# Tuning an antibody Fv against a glutamine amidotransferase domain

The target is a glutamine amidotransferase domain-containing protein from Methanocorpusculaceae.

Target sequence (residues unprefixed): MTVAIFWDSKMTFHRLVEDSACPCEAVTPLLLSAPFYRGKYTGVIIPTGFGNTSYSKLLPALRACSGRIERYLEEGGRLLVFGAADASPNRYDWLPVDVEYHFAFGEHCLDVDTSSPRTSIFDGYDLTNFATDGWFETYEGKPLATAENGCPVLIECPIGKGTLLLASTHEYPSCTFLKKFSEGDAVSF

Starting Fv (heavy chain H:, light chain L:, each numbered sequentially): VH: QVQLQQSGAELAKPGASVNLSCKASGYTSTKRRRHWVKQRPGQGLEWIGYISLAIDQISYNQQFKDKATLTADKSSSTAYMQLSRLTYEDSSVYYCARRDREENVSVSVLHVWGTGTTVTVSS VL: DVLMTQIPLSLPVSLGDQASISCRSSQNLSFSGGHTRLEWYLQKPGQSPKLLIYKVSNRFSGVPDRFSGSGSGTDFTLKISRVEAEDLGVYYCFQSRPGGRTFGSGTKLEIK

Modelled complex:
């Protein structure tokens, strides 16, 4: 079992995945853009801030490999994408679904669909006052957690054999979620 | 840049059905939502519905739920609309539309449009 | 459903006039306390519609600065500061609030 995090450098999130679940591969924008790059993962995570060019060079690489991302999902891959942390409307244009994200840090009372195992992402957190980096205003798929303004902060999009998760949560996922997210068959990237 | 290719004009009798197609092509993702819009001669635009090819979701305007049936073929990036039980009021130009990734606008906007398919219902 | 009403239905002008087109929704279009998804489209004779304005007031790429959008809640306005011949056609507002999408009734801008 190997989870990849796509980001410019190693961060606390890589350590959290390794301590909670499985080996974590750091995949930089440069590596992601390389024609020889190949990976095989049980899940892929794209952290908060990927769409803010002051924080990361990742967005151009994501756009360049949008076809690989789509194939990874169609073939059974799991992909967790956090908030872009940018107000521009085009930061998710590399995904095969239509989604619009509103960037606004704030705390919210969340209504969570506890019937879904994906909502274990919230285990151990106070759902009456949960930090988010915004919400989704237009989306495809099933909302799993919704702020009091009626907008989701966690969405599940089944794509082919795989799953896309969109999250505007500010907090790291729970250990329980990361264990479950890392389980199953690895998919070629 | 994505382009939308619509099927040719249709001539049909009242009570019949017609099938319209809208194929997306280009180097951007071709599986994004395909919207359908009706325009009767000299009349305004009416939103019919959309289909998401990526997750196979469909949304209809309530007024069209019993008139239009939306389907898609992911492999060819083609959306289809069947119009059933045709009447003279179904004589219209039918457009398909979607968002283009290359434009820096909201995902909800309709900025790539097909040239339309004319349906004429005549006895 | 959200009804979208446009006024006037027909707006005869002389070239160089200022034009003002109103669009009213039956429900508040504010979404999430943030962005309002209200767009303006122009359809010239024999052509597909073209996007002019999105999110109430943002001009789409290539749209001249003589076009401006404004409004909030249920009341929205498109203004043309000086009408030119290429501006003639039918203008539609469009709302895309989650749960439904509706075009306005249309306003024909024509030479008197």
């Amino acid at each position: 079992m190997t989870v990849a995090i796509f980001w410019d450098s190693k961060m606390t999130f890589h350590r959290l995945v390794e301590d909670s679940a499985c080996p974590c591969e750091a995949v930089t924008p440069l590596l992601l853009s390389a024609p020889f790059y190949r990976g095989k993962y049980t899940g892929v995570i794209i952290p908060t801030g990927f769409g803010n060019t002051s924080y990361s060079k990742l967005l151009p690489a994501l756009r360049a490999c949008s076809g690989r991302i789509e194939r990874y999902l169609e073939e059974g891959g799991r992909l967790l994408v956090f908030g872009a942390a940018d107000a521009s409307p085009n930061r998710y244009d590399w995904l095969p679904v239509d989604v619009e994200y509103h960037f606004a840090f704030g705390e919210h009372c969340l209504d969570v669909d506890t019937s879904s195992p994906r909502t274990s992402i919230f285990d151990g957190y106070d759902l009456t006052n949960f930090a988010t980096d915004g919400w989704f205003e237009t989306y495809e798929g099933k909302p799993l957690a919704t702020a009091e303004n009626g907008c989701p902060v966690l969405i599940e999009c089944p794509i082919g054999k795989g799953t896309l998760l969109l999250a505007s949560t500010h907090e790291y996922p729970s250990c329980t979620f990361l264990k479950k997210f890392s389980e199953g068959d690895a998919v070629s990237f | 840049q994505v382009q939308l290719q619509q099927s040719g004009a249709e001539l049909a009798k009242p009570g019949a059905s017609v099938n319209l197609s809208c194929k997306a092509s280009g180097y951007t993702s071709t599986k994004r939502r395909r919207h359908w819009v009706k325009q009767r001669p000299g009349q305004g635009l009416e939103w019919i519905g959309y289909i998401s090819l990526a997750i196979d979701q469909i949304s209809y305007n309530q007024q069209f739920k019993d008139k239009a049936t939306l389907t898609a073929d992911k492999s060819s990036s083609t959306a289809y609309m069947q119009l059933s039980r045709l009447t003279y009021e179904d004589s219209s130009v039918y457009y398909c539309a979607r968002r283009d990734r290359e434009e820096n606008v909201s995902v909800s906007v309709l900025h790539v449009w097909g040239t339309g398919t004319t349906v004429t219902v005549s006895s | 459903d959200v009804l979208m009403t446009q006024i006037p239905l027909s707006l005869p002008v002389s070239l160089g006039d200022q034009a003002s087109i109103s669009c009213r929704s039956s429900q508040n279009l504010s979404f999430s306390g943030g962005h309002t998804r209200l767009e303006w489209y122009l359809q010239k004779p024999g052509q597909s519609p073209k996007l002019l304005i999105y999110k109430v007031s943002n001009r789409f790429s290539g749209v001249p600065d003589r076009f401006s959008g404004s409004g909030s809640g249920t009341d929205f306005t498109l203004k043309i500061s000086r009408v030119e011949a290429e501006d003639l056609g039918v203008y539609y507002c469009f709302q895309s609030r989650p749960g439904g999408r509706t075009f306005g009734s249309g306003t024909k801008l024509e030479i008197k």

Every structure and outcome here comes from computer prediction, with nothing measured in the laboratory.

## Candidate 1

Q: What does H:R101->K + L:S32->P + L:H35->N do to the starting design?

A: The candidate ranks higher and becomes the best design so far. In CDR-L1, L:N35 hydrogen-bonds to E137, which histidine only grazes, and L:P32 settles against N149. In CDR-H3, lysine gives up most of arginine's contact with D93, while elsewhere H:K31 loses its salt bridge to E74. The closer light-chain fit may explain the gain, but no mutation is tested alone.

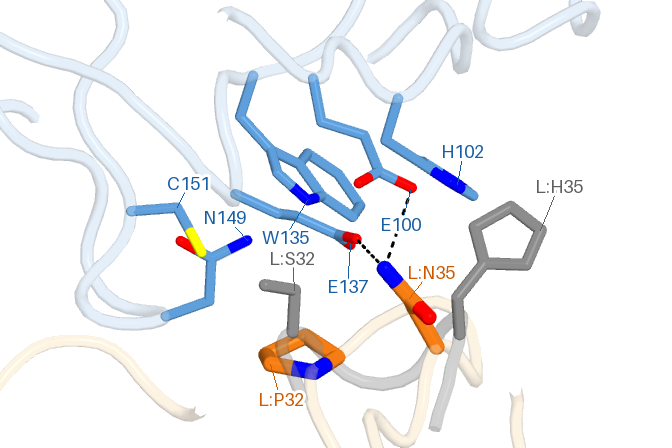
L:H35->N + L:S32->P near W135, E137 and N149, with old side chains gray, new ones orange and target residues blue. Each close-up shows one of several predicted models, with close polar atoms joined by dashes; the text counts only contacts that most of the models share.

## Candidate 2

Q: How does H:K31->F + H:I55->Y + L:N35->H fare?

A: It ranks far below the best design so far, with no reliable binding pose. The mutations remove the CDR-H1 charge that pairs with E70, enlarge a CDR-H2 residue resting on E140, and replace the asparagine bonded to E137. Any of these could contribute.

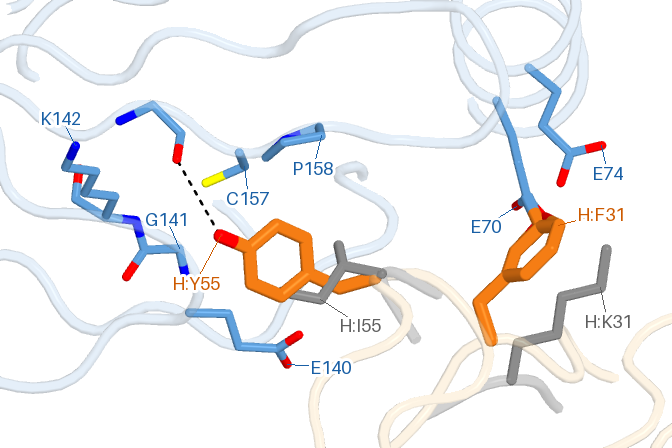
H:I55->Y + H:K31->F with E70, E74, E140 and P158.

## Candidate 3

Q: What about L:P32->K in CDR-L1?

A: It is expected to hurt, so proline stays. Proline lies against N149, whereas lysine only brushes N149 and W135. A compact, rigid ring probably fits this patch better than a long, flexible chain.

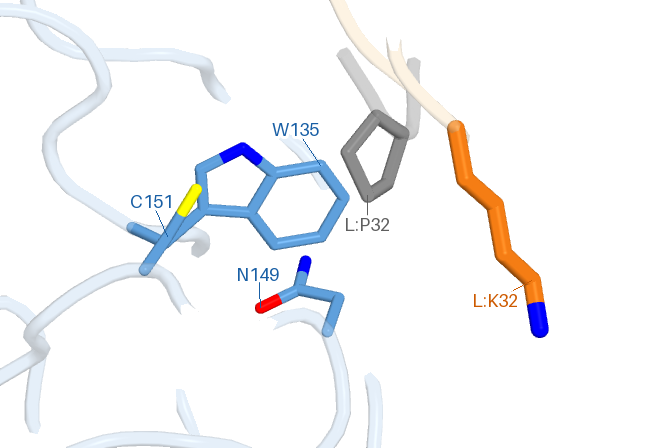
L:P32->K beside W135, N149 and C151.

## Candidate 4

Q: What follows from H:S106->T in CDR-H3?

A: The candidate underperforms badly in silico and is dropped. Serine hydrogen-bonds to E100. Threonine keeps the hydroxyl and adds a methyl branch, but without a dependable pose, the contacts cannot explain so large a fall.

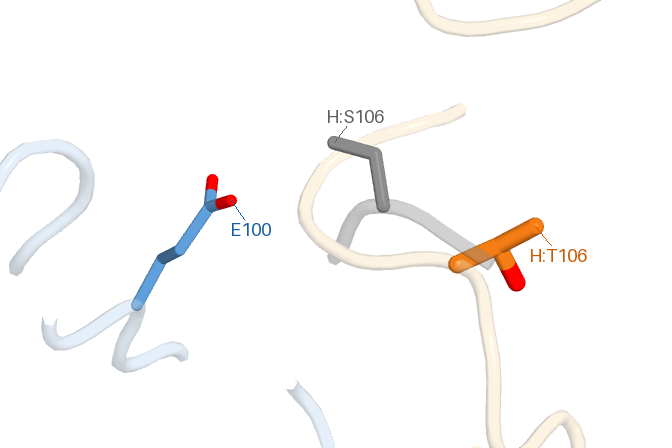
H:S106->T next to E100.

## Candidate 5

Q: How does H:S52->D in CDR-H2 compare?

A: It ranks far lower, and serine is kept. Serine hydrogen-bonds to E140, so aspartate would bring one negative charge up to another. Repulsion is a plausible cause, though the variant's placement is uncertain.

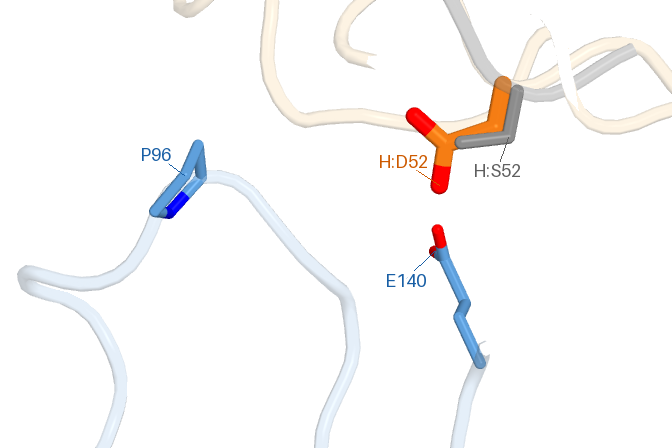
H:S52->D near P96 and E140, with the variant laid onto the earlier design's pose.

## Candidate 6

Q: Where does L:G33->L + L:N35->Y rank?

A: Far lower, and neither mutation is retained. Glycine sits at the edge of H102 and W135, and asparagine bonds to E137. The bulkier replacements may crowd CDR-L1 or sacrifice that bond, but no trustworthy complex emerges to show it.

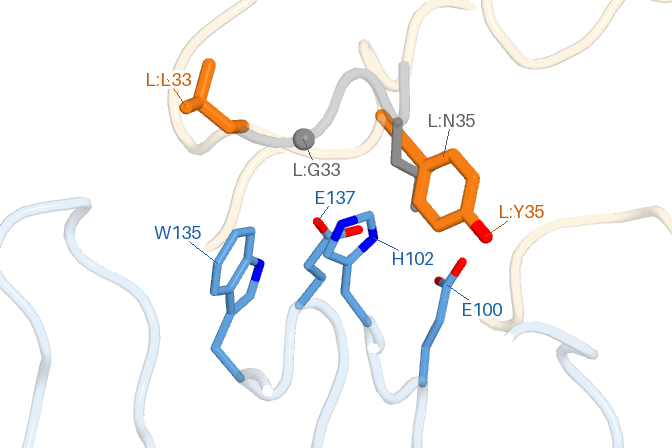
L:G33->L + L:N35->Y with H102, W135 and E137.

## Candidate 7

Q: What is the effect of H:K31->R + H:I55->D?

A: The pair is expected to hurt greatly and is discarded. Arginine preserves the positive charge facing E70, while aspartate puts an acid where isoleucine rests on E140. Chemistry casts more suspicion on aspartate, although the pose is unresolved and the mutations come together.

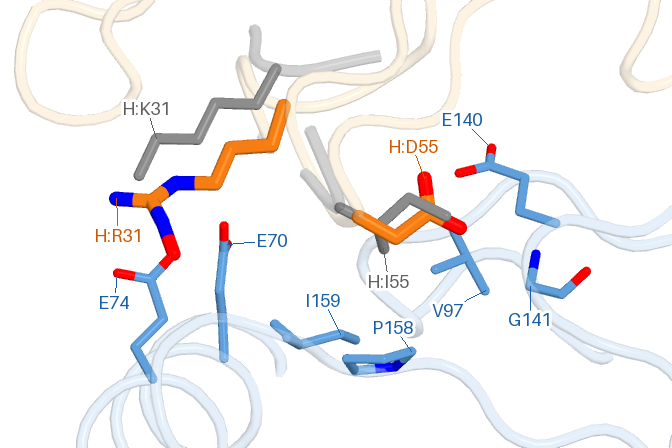
H:K31->R + H:I55->D among E70, E74, E140 and P158.

## Candidate 8

Q: How does H:S106->K perform?

A: It underperforms severely in silico, so serine remains. Lysine could in principle turn the hydrogen bond with E100 into a salt bridge, yet the Fv finds no convincing placement. Together with the threonine result, this suggests that the position has little spare room in this design.

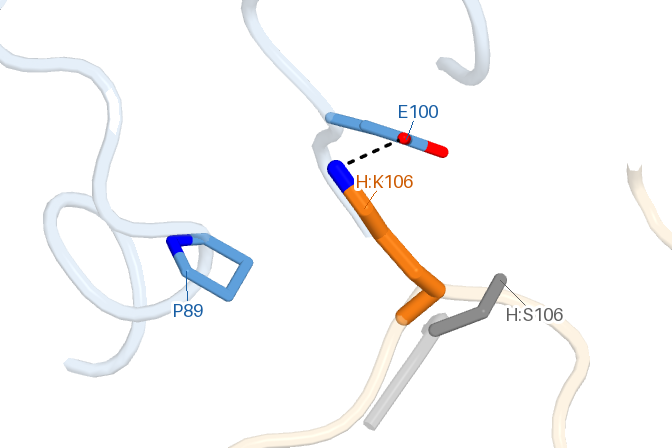
H:S106->K near P89 and E100.

## Candidate 9

Q: What happens with H:R32->W + H:R33->N + L:P32->R?

A: The candidate ranks lower and is set aside. In CDR-H1, H:R32 hydrogen-bonds to the backbone of D93, L95 and V97 and pairs with D98, whereas tryptophan merely skims E70. H:N33 lacks arginine's salt bridge to E140 and bond to the Y139 backbone, and L:R32 hardly reaches N149.

Salt bridges from H:K31 to E70 and H:R99 to D98 also disappear. New hydrogen bonds from H:K31 to the V97 backbone and H:Y50 to E140 apparently cannot compensate.

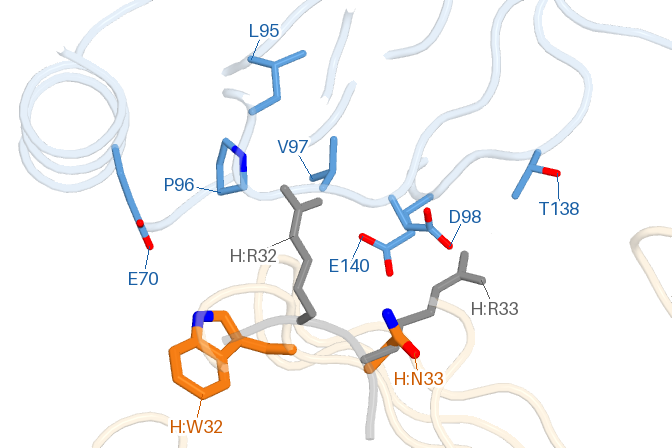
H:R32->W + H:R33->N with E70, L95, V97, D98 and E140.

## Candidate 10

Q: How does H:K31->R + H:R33->S fare?

A: It outperforms the best design so far in silico and takes its place. H:R31 keeps the salt bridge to E70, while H:S33 trades arginine's contacts for hydrogen bonds to D98 and E140. H:I55 now meets P158, H:K101 bonds to the D93 backbone, and L:P98 rests on Y139.

The links from H:R32 to V97, H:R99 to D98 and H:S106 to E100 are lost. The interface may be settling into a better overall fit, though neither mutation can take sole credit.

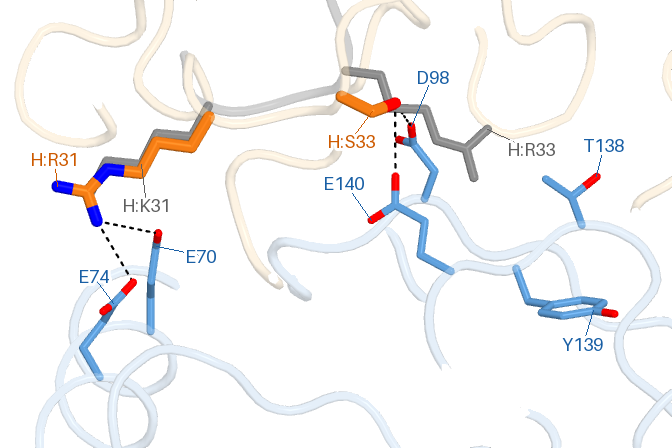
H:K31->R + H:R33->S with E70, E74, D98 and E140.

## Candidate 11

Q: What does H:Y50->P in CDR-H2 do?

A: It ranks about the same and is not carried forward. Tyrosine has only a glancing contact with E140, and proline makes no lasting one. Some hydrogen bonds shift elsewhere, but this side chain seems to contribute little here.

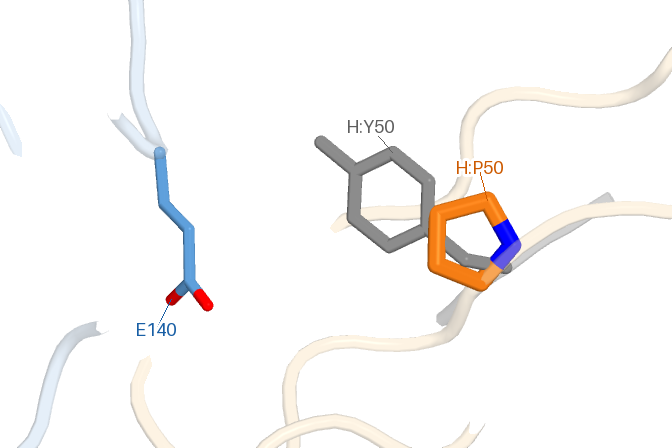
H:Y50->P near E140.

## Candidate 12

Q: What about L:R37->Y in CDR-L1?

A: It ranks far higher and becomes the best design so far. Arginine forms salt bridges with E100 and E137 and a hydrogen bond to T138. Tyrosine lies against these same residues and hydrogen-bonds to E137.

Across the interface, H:R32 regains the V97 backbone, H:R99 pairs with D98 again, and H:V107 meets D98, although some contacts go, including H:S33 with D98 and L:F31 with C151. This single mutation suggests that a well-fitting ring can be worth more than complementary charge, even among acids.

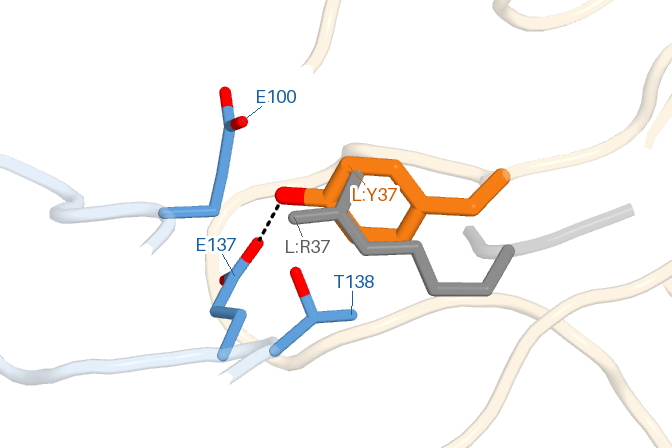
L:R37->Y with E100, E137 and T138.

## Candidate 13

Q: Where does H:S106->P + L:G33->R rank?

A: Lower, so both are left behind. The backbone of L:G33 hydrogen-bonds to E137; arginine loses that bond and only grazes H102 and W135. Neighbouring L:P32 also slips from W135 and C151. H:P106, like serine in this design, scarcely meets the target. A disturbed CDR-L1 is a reasonable explanation, though proline may contribute by stiffening CDR-H3.

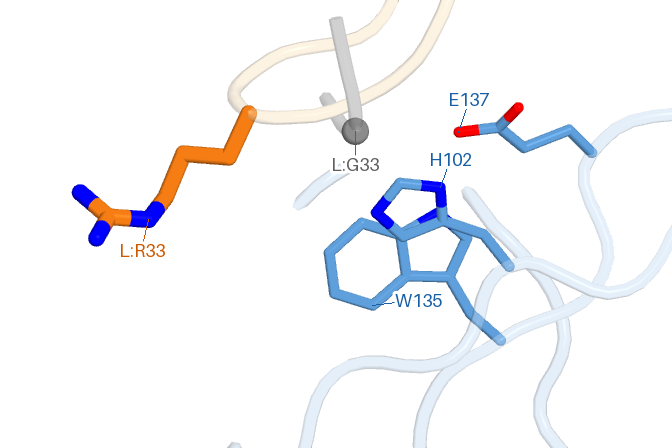
L:G33->R beside H102, W135 and E137.

## Candidate 14

Q: What comes of H:S33->Q + H:N104->D?

A: The ranking is essentially unchanged, and the pair is not adopted. Glutamine keeps the hydrogen bond to E140 and adds packing there. In CDR-H3, aspartate turns a faint contact with N90 into a hydrogen bond. The added contacts bring no evident predicted benefit, and the structure does not reveal why.

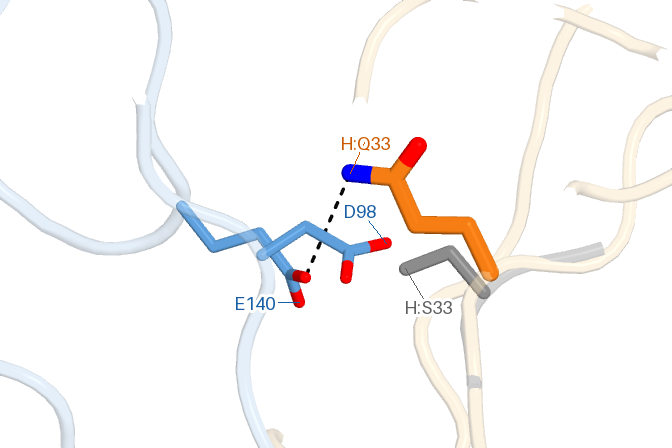
H:S33->Q near D98 and E140.

## Candidate 15

Q: How does H:N104->R + H:S106->T + L:K55->I compare?

A: It underperforms in silico, leaving the best design so far in place. Isoleucine removes the CDR-L2 salt bridge to E100, and H:R104 finds no steady partner. H:T106 rests on P89 and the H:S108 backbone bonds to E100, but H:R32 lets go of V97, and H:R99 and H:V107 lose their respective salt bridge and packing with D98. Either the missing charge or a shifted CDR-H3 could be responsible.

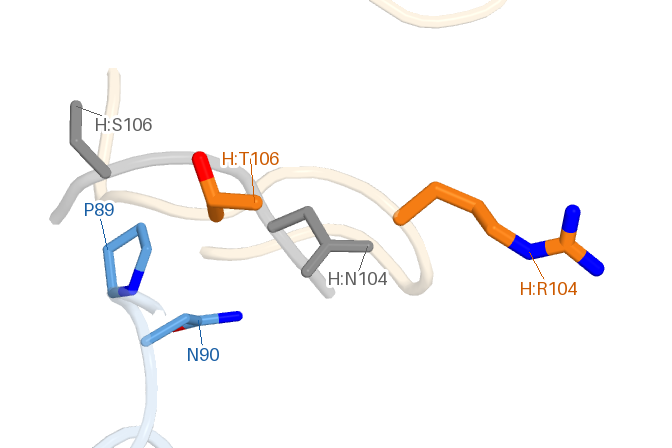
H:N104->R + H:S106->T near P89 and N90, with the old binder laid onto the new pose.

## What the target wants

The overall best is candidate 12, which ranks far above the start and has a confidently predicted interface. It carries H:K31->R + H:R33->S + H:R101->K + L:S32->P + L:H35->N + L:R37->Y.

Final sequence: VH: QVQLQQSGAELAKPGASVNLSCKASGYTSTRRSRHWVKQRPGQGLEWIGYISLAIDQISYNQQFKDKATLTADKSSSTAYMQLSRLTYEDSSVYYCARRDKEENVSVSVLHVWGTGTTVTVSS VL: DVLMTQIPLSLPVSLGDQASISCRSSQNLSFPGGNTYLEWYLQKPGQSPKLLIYKVSNRFSGVPDRFSGSGSGTDFTLKISRVEAEDLGVYYCFQSRPGGRTFGSGTKLEIK

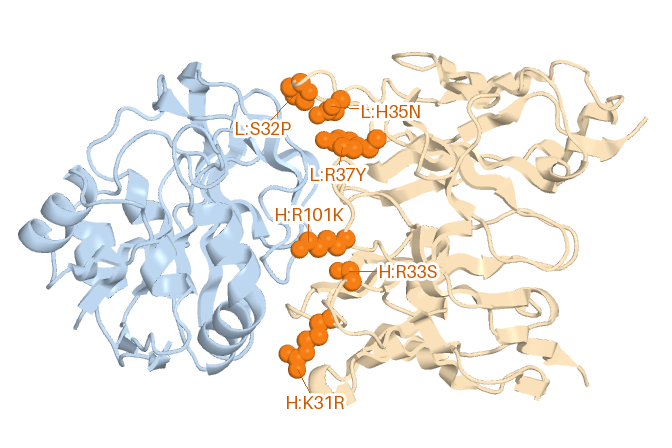
The whole final complex, with the target pale blue, the binder pale orange and side chains that differ from the start as orange spheres.

On this acidic surface, the predictions favor positive charge at particular sites: H:R31 facing E70 and E74, framework H:K74 facing E74, H:R32 and H:R99 at D98, and L:K55 at E100. H:R32 also holds the backbone of D93, L95 and V97.

Around E137 and E140, they favor neutral hydrogen-bonding groups: tyrosine at L:37, the clearest single gain, along with asparagine at L:35, serine at H:52, and serine or glutamine at H:33. Nonpolar packing completes the modelled fit, with L:P32 against W135, N149 and C151, H:I55 against E140 and C157 to I159, and H:V107 along D98 to E100.

The predictions disfavor acids facing E140, long basic side chains at L:32, and replacing serine at H:106. Candidates that replace H:R32, H:I55, L:G33 or L:K55 also rank lower, though always with other mutations present. Added positive charge is expected to help only where its shape fits as well.